The target was a periplasmic heavy metal sensor from Bacteroidota, possibly a single domain of the full protein. Its binding site was largely helical, combining hydrophobic patches with numerous arginines, and the starting design was a three-helix minibinder of 66 residues. All structures and binding outcomes here came from a predictive model, and none was measured experimentally.

Target sequence: MNLRNMLCSLAFLLCGMCTRAQSLSSLNLDTLVQREADSMMLRLKLTEKQRETVKSLQQAYYASVLALPATLTIDERTTRFTALVAKRDASLRQALTEAQWTVHQAYMDQRKQATQQAISERRNRHKQQLQNQ

Starting binder sequence: MNDKEKLLKKFDEIKEELGAALAILFYEQFFEQYKKYSSSKEALEDFEYMLGFIKEEAEEIEEEEQ

In silico complex, binder last:
Amino acid sequence: MNLRNMLCSLAFLLCGMCTRAQSLSSLNLDTLVQREADSMMLRLKLTEKQRETVKSLQQAYYASVLALPATLTIDERTTRFTALVAKRDASLRQALTEAQWTVHQAYMDQRKQATQQAISERRNRHKQQLQNQ
Amino acid sequence: MNDKEKLLKKFDEIKEELGAALAILFYEQFFEQYKKYSSSKEALEDFEYMLGFIKEEAEEIEEEEQ
């Protein structure tokens, strides 16, 4: 028995007791909203009232994204998605103090940069793998 | 099939694979980047790298919750 077969067997057993092995969708929207609201509360020092407002804004934003029609072209989806982000951000800015908003913007910029770097690193690793074949 | 149609097909495939929560995380990353590409071909080339990153993030989230 090799390590790969042992790992597959363990993942299959977990699937029999929960849905993790069947789908990465075990993370649901409510958990995502809760996780994001808690993270923002700690990072921005939100009041409890602000935390509840952020949860509601995130829930509404996610519902709007999921309601985008499947028949849209990619360019139409991009335009509509951009508008939804702008609407969510305007609502967040109204719910936050200027100091909180500044910290939030800095975090989002840092997160975007980190994500872009991670994607570039994956691309570079893949190119190196092709060169080493 | 043109590159924009290929992108839509890939979107439909990953929505079913990822589920709603992870699809939203992917959409946020993808559409932010898509505005910066000069062509749909560039977006197709990076699609799998973005998807791989999101799957790694999802696995880390699930491990933290356990």

The first step, Tyr34Glu, replaced a binder helix 2 residue that packed against target Ile74 and Thr78 and hydrogen-bonded to Asp75. It was disfavored by the calculation and dropped. The glutamate only grazed target Lys112 and the binder shifted, suggesting that the ring had helped seat it.

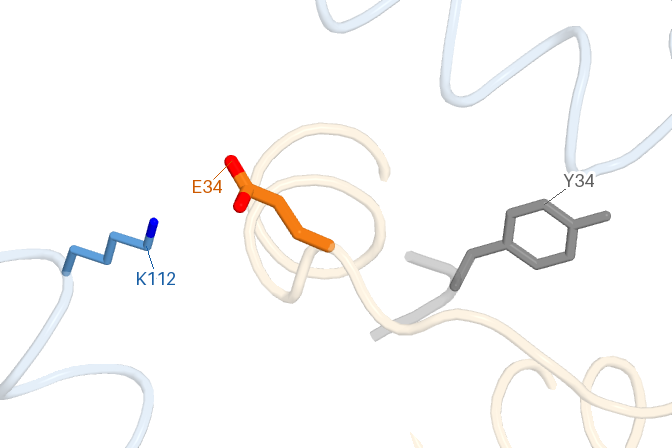
Tyr34Glu near target Lys112, with the old binder overlaid on the new pose (in close-ups, old side chains are gray, new ones orange and target residues blue). Only one of the repeated predictions is pictured each time, with dashes for its possible hydrogen bonds; the text counts only contacts that most of the models share.

The next step combined Gln29Asn in helix 2 with Tyr49Gln, Phe53Gly and Glu56Leu in helix 3. On the target, the old residues touched, respectively, Thr115; Arg122, Arg123 and His126; Thr115, Ala118 and Ile119; and Arg122. The set was predicted to be strongly deleterious and was discarded. Binder Asn29 still reached target Thr115, but the pose moved, probably because helix 3 had lost aromatic packing and a salt bridge together.

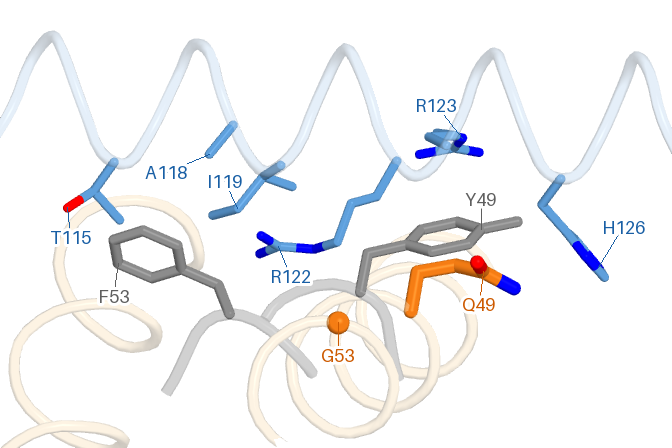
Tyr49Gln and Phe53Gly beside target Thr115, Ala118, Ile119, Arg122, Arg123 and His126.

Gly19Ala altered the loop between binder helices 1 and 2, where the glycine had no stable target contact. The calculation strongly disfavored it, and glycine stayed. No reliable binding pose emerged, perhaps because the turn needed a backbone geometry that glycine adopts most easily.

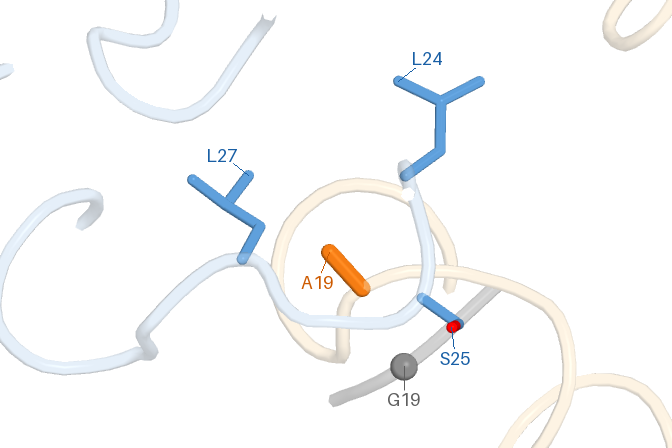
Gly19Ala with target Leu24, Ser25 and Leu27.

Glu63Asn replaced a helix 3 residue that only brushed target Arg20. It was predicted to be neutral and was not kept. The asparagine made no lasting contact, consistent with a peripheral position.

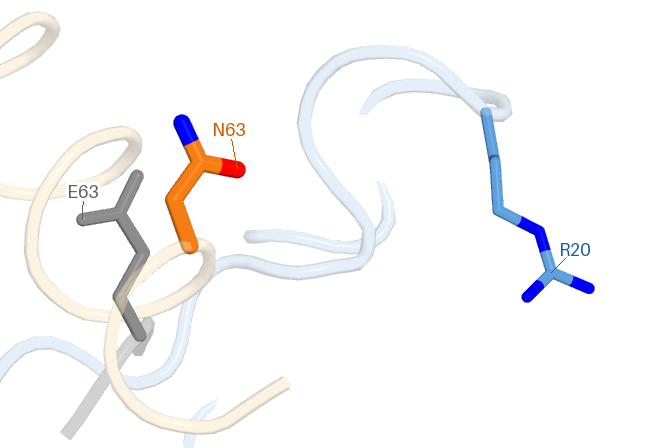
Glu63Asn and target Arg20.

Leu8Tyr was paired with Glu32Asp. In binder helix 1, Leu8 lay against target Thr73, Ile74 and Arg77, while Glu32 in helix 2 formed a salt bridge with target Lys112. The pair was disfavored by the calculation and set aside. The bridge survived, but binder Tyr8 lost target Arg77 and binder Lys4 lost target Ile74, hinting that the ring fitted poorly.

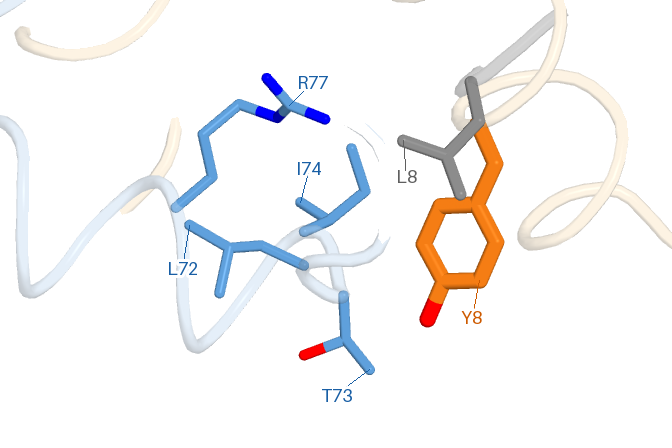
Leu8Tyr beside target Leu72, Thr73, Ile74 and Arg77.

Gln29Arg lengthened the helix 2 side chain resting on target Thr115. Predicted to be beneficial, it became the running best. The arginine hydrogen-bonded to Thr115 and packed against target Arg111, while binder Glu28 gained a salt bridge to target Arg88. These gains apparently outweighed both the like charge of Arg111 and the loss of the hydrogen bond from binder Tyr34 to target Asp75.

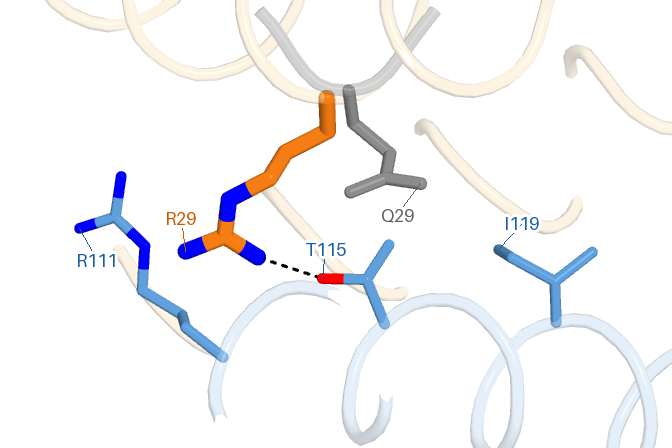
Gln29Arg with target Arg111, Thr115 and Ile119.

The following step made Lys4Gln, Ala21Lys, Glu32Phe and Lys55Ile. Binder Lys4 contacted target Ile74 and Asp75, and binder Ala21 sat against target Leu27, Asn28 and Leu29. The other two lightly touched target Lys112 and Leu24, respectively. The calculation strongly disfavored the set, which was dropped. Binder Gln4 lacked the salt bridge to target Asp75, and binder Lys21 kept only target Leu27. A long, charged side chain may have been ill suited to alanine's close fit, though no replacement was isolated.

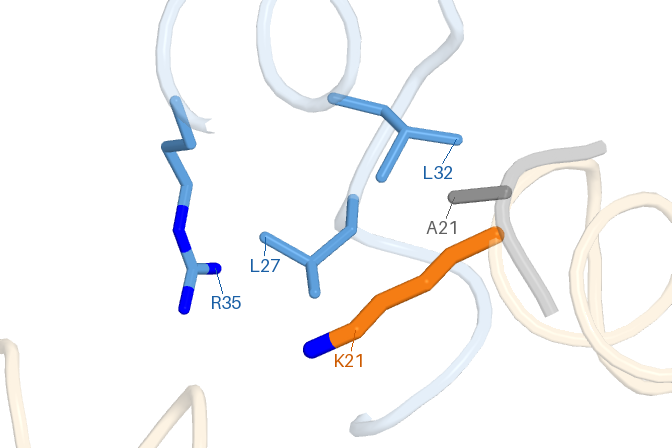
Ala21Lys with target Leu27, Leu32 and Arg35, the old binder overlaid on the new pose.

Phe11Trp, Arg29Asp, Tyr34Asn and Glu59Tyr came next. On the target, the first three old residues touched Ile74; Arg111 and Thr115; and Ile74 and Thr78, while the last had no steady partner. The combination was predicted to be strongly deleterious and was abandoned. Binder Trp11 added target Arg77, but binder Asp29 lost target Arg111 and binder Asn34 lost its contacts altogether. The pose shifted, as it had when Tyr34 alone was replaced, making that ring's removal a plausible contributor.

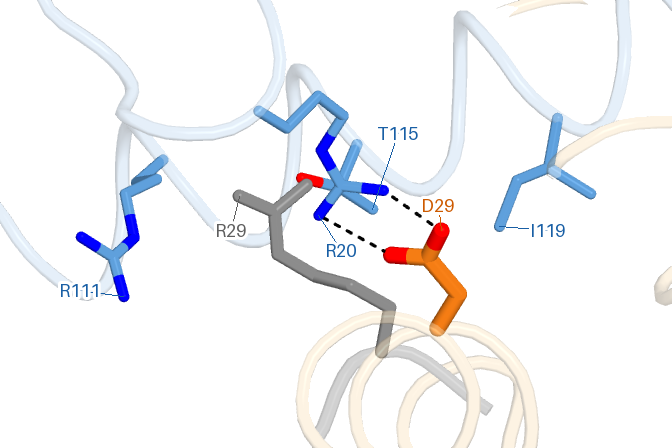
Arg29Asp with target Arg20, Arg111, Thr115 and Ile119.

Leu8Ile and Glu65Gln changed opposite ends of the binder, where the leucine now touched target Thr73 and Ile74 and the glutamate grazed target Thr31 and Arg35. The calculation favored the pair, and both entered the running best. The isoleucine also reached target Arg77, and the glutamine settled against target Thr31. Closer packing at either end could explain the gain.

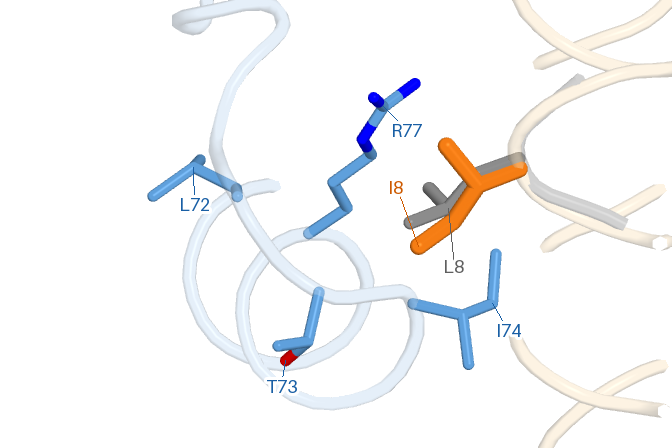
Leu8Ile against target Leu72, Thr73, Ile74 and Arg77.

Another step joined Lys4Asn, Glu17Ser, Phe30Pro and Phe31Asp. Binder Lys4 engaged target Ile74 and Asp75, binder Glu17 had no regular partner, and binder Phe30 skimmed target Ile74. Binder Phe31 nestled among target Ile74, Arg77, Thr78 and Phe81. The variant was strongly disfavored by the calculation and discarded. The model could not place it with confidence, plausibly because proline disrupted helix 2 while aspartate put a charge into a largely hydrophobic patch.

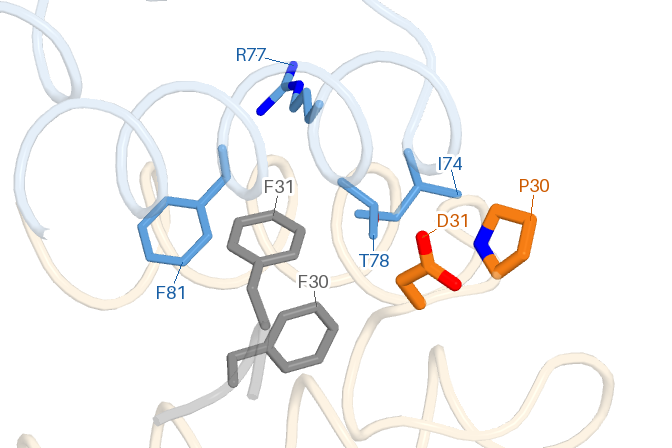
Phe31Asp and Phe30Pro overlaid on the earlier pose, with target Ile74, Arg77, Thr78 and Phe81.

Phe53Tyr added a hydroxyl to the helix 3 ring lying on target Thr115 and Ala118. The predicted effect was neutral, so phenylalanine remained. Tyrosine kept the same partners, suggesting that the hydroxyl added little to the ring's packing.

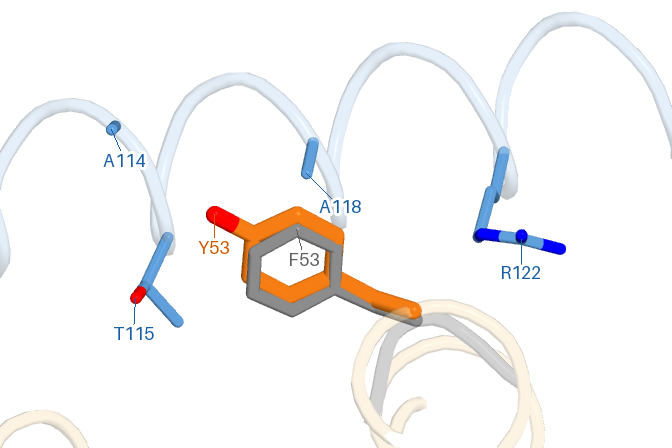
Phe53Tyr with target Ala114, Thr115, Ala118 and Arg122.

Leu22Val, Ile24Val, Glu28Asp and Lys36Phe all fell in helix 2. Binder Ile24 packed against target Leu32, Tyr62, Val65 and Leu66. Binder Glu28 hydrogen-bonded to target Tyr61, touched Phe81 and formed salt bridges with Arg88 and Arg111. The other two barely reached target Ser25 and Gln116, respectively. The set was predicted to be beneficial and was carried forward whole. The aspartate kept the hydrogen bond and salt bridges, Val24 retained target Tyr62 and Leu66, and binder Tyr27 gained target Val65. Shorter side chains may have let the helix seat better, but the contacts did not clearly explain the gain.

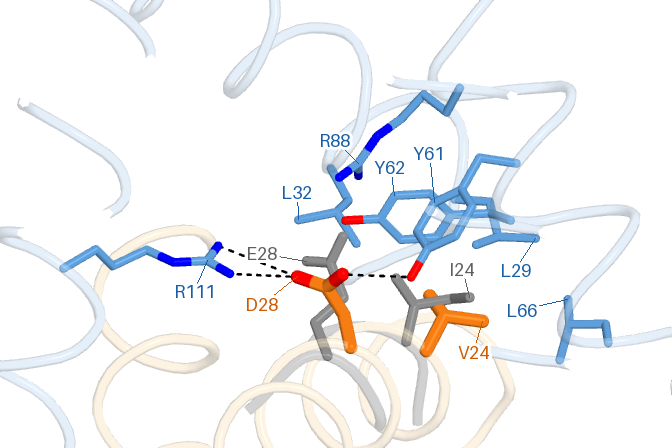
Glu28Asp and Ile24Val with target Leu29, Leu32, Tyr61, Tyr62, Leu66, Arg88 and Arg111.

Phe11Val shrank a helix 1 residue that by then only skirted target Arg77. It was predicted to make no appreciable difference and was not retained. The valine lightly touched target Ile74 and Arg77, so a ring seemed dispensable there.

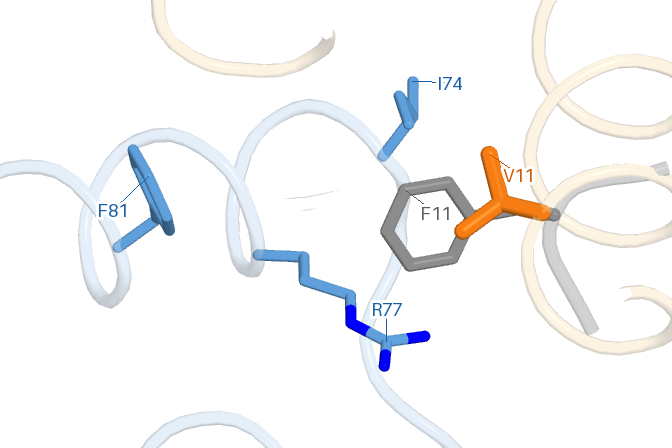
Phe11Val near target Ile74, Arg77 and Phe81.

Asp12Tyr, Ala20Ile, Gly52Ile and Ile61Val spanned all three helices. On the target, the old residues respectively formed a salt bridge with Arg77, packed against Leu29 and Leu66, grazed Arg122, and rested on Leu27 and Arg35. The calculation rated the set neutral, leaving the running best unchanged. The bridge disappeared, binder Ile20 kept alanine's partners, and binder Val61 added target Leu32, so gains and losses may have cancelled.

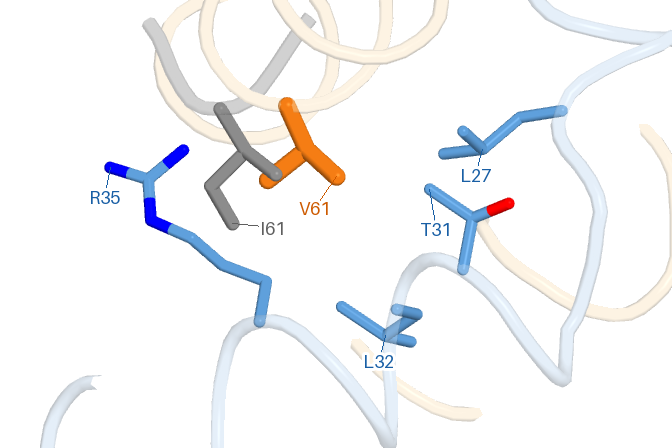
Ile61Val with target Leu27, Thr31, Leu32 and Arg35.

Tyr27Ile, Asp28Glu, Tyr49Asp and Glu62Lys were then combined. On the target, the old residues engaged Val65 and Phe81; Tyr61, Arg88 and Arg111; Arg122, Arg123 and His126; and the Leu27 backbone, respectively. Predicted to be deleterious, the set was dropped. Binder Ile27 and Glu28 kept those partners, and Asp49 still hydrogen-bonded to target His126, but binder Lys62 moved to target Ser23 and Ser26. Reduced aromatic surface or the lost bond to Leu27 could have been responsible.

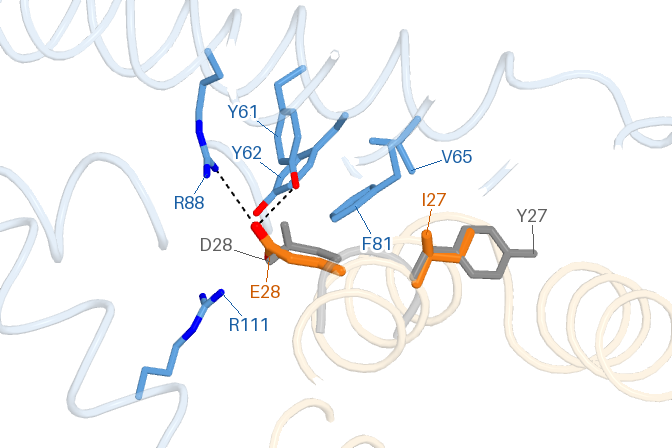
Asp28Glu and Tyr27Ile with target Tyr61, Tyr62, Val65, Phe81, Arg88 and Arg111.

Glu56Asp, Ala58Gly, Ile61Val and Glu64Phe altered helix 3. The glutamates formed salt bridges with target Arg122 and Arg35, respectively, the alanine brushed target Leu27, and the isoleucine packed against Leu27 and Arg35. The calculation disfavored the set, and it was not kept. Binder Asp56 preserved its bridge, but Phe64 could not, and Gly58 and Val61 had no steady contact. Since Val61 had appeared in a neutral set, the lost bridge or a helix loosened by glycine seemed likelier causes.

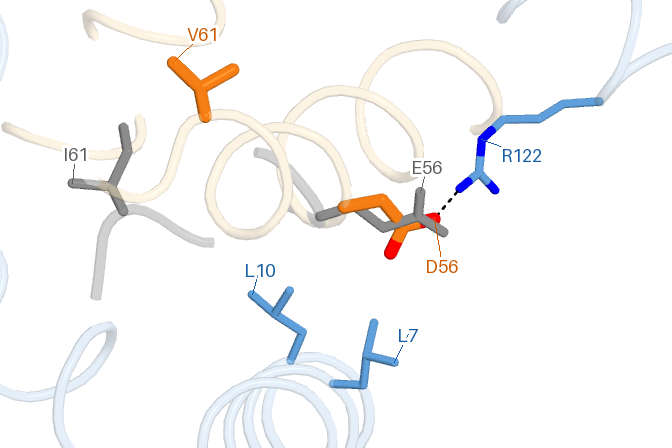
Ile61Val and Glu56Asp with target Leu7, Leu10 and Arg122, the old binder overlaid on the new pose.

The best design overall carried Leu8Ile, Leu22Val, Ile24Val, Glu28Asp, Gln29Arg, Lys36Phe and Glu65Gln. The calculation strongly favored it over the start and modelled its interface with confidence.

Final binder sequence: MNDKEKLIKKFDEIKEELGAAVAVLFYDRFFEQYKFYSSSKEALEDFEYMLGFIKEEAEEIEEEQQ

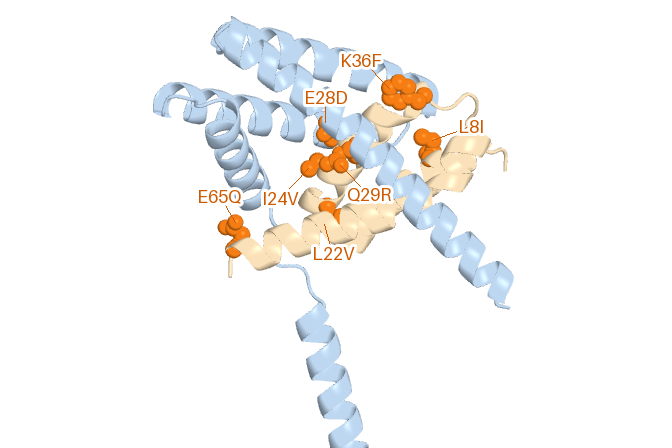
The final complex, with the target pale blue, the binder pale orange and side chains differing from the start as orange spheres.

Overall, the predictions favored hydrophobic packing supported by polar contacts. Binder Ile8, Phe31 and Tyr34 covered the patch around target Ile74, while compact Ala21 and Val24 met target Leu29 and Leu66, respectively. Binder Tyr49 and an aromatic residue at 53 lay along the target helix from Thr115 to His126. Acidic binder residues at 28, 56 and 64 paired with target Arg88 and Arg111, Arg122, and Arg35, respectively, yet arginine was favored at binder position 29, where it could pack and hydrogen-bond.

The clearest changes to avoid were replacing binder Gly19 with alanine or Tyr34 with glutamate. Evidence from combined replacements also argued against proline within helix 2, charge at binder positions 21 and 31, and removal of the helix 3 rings or salt bridges.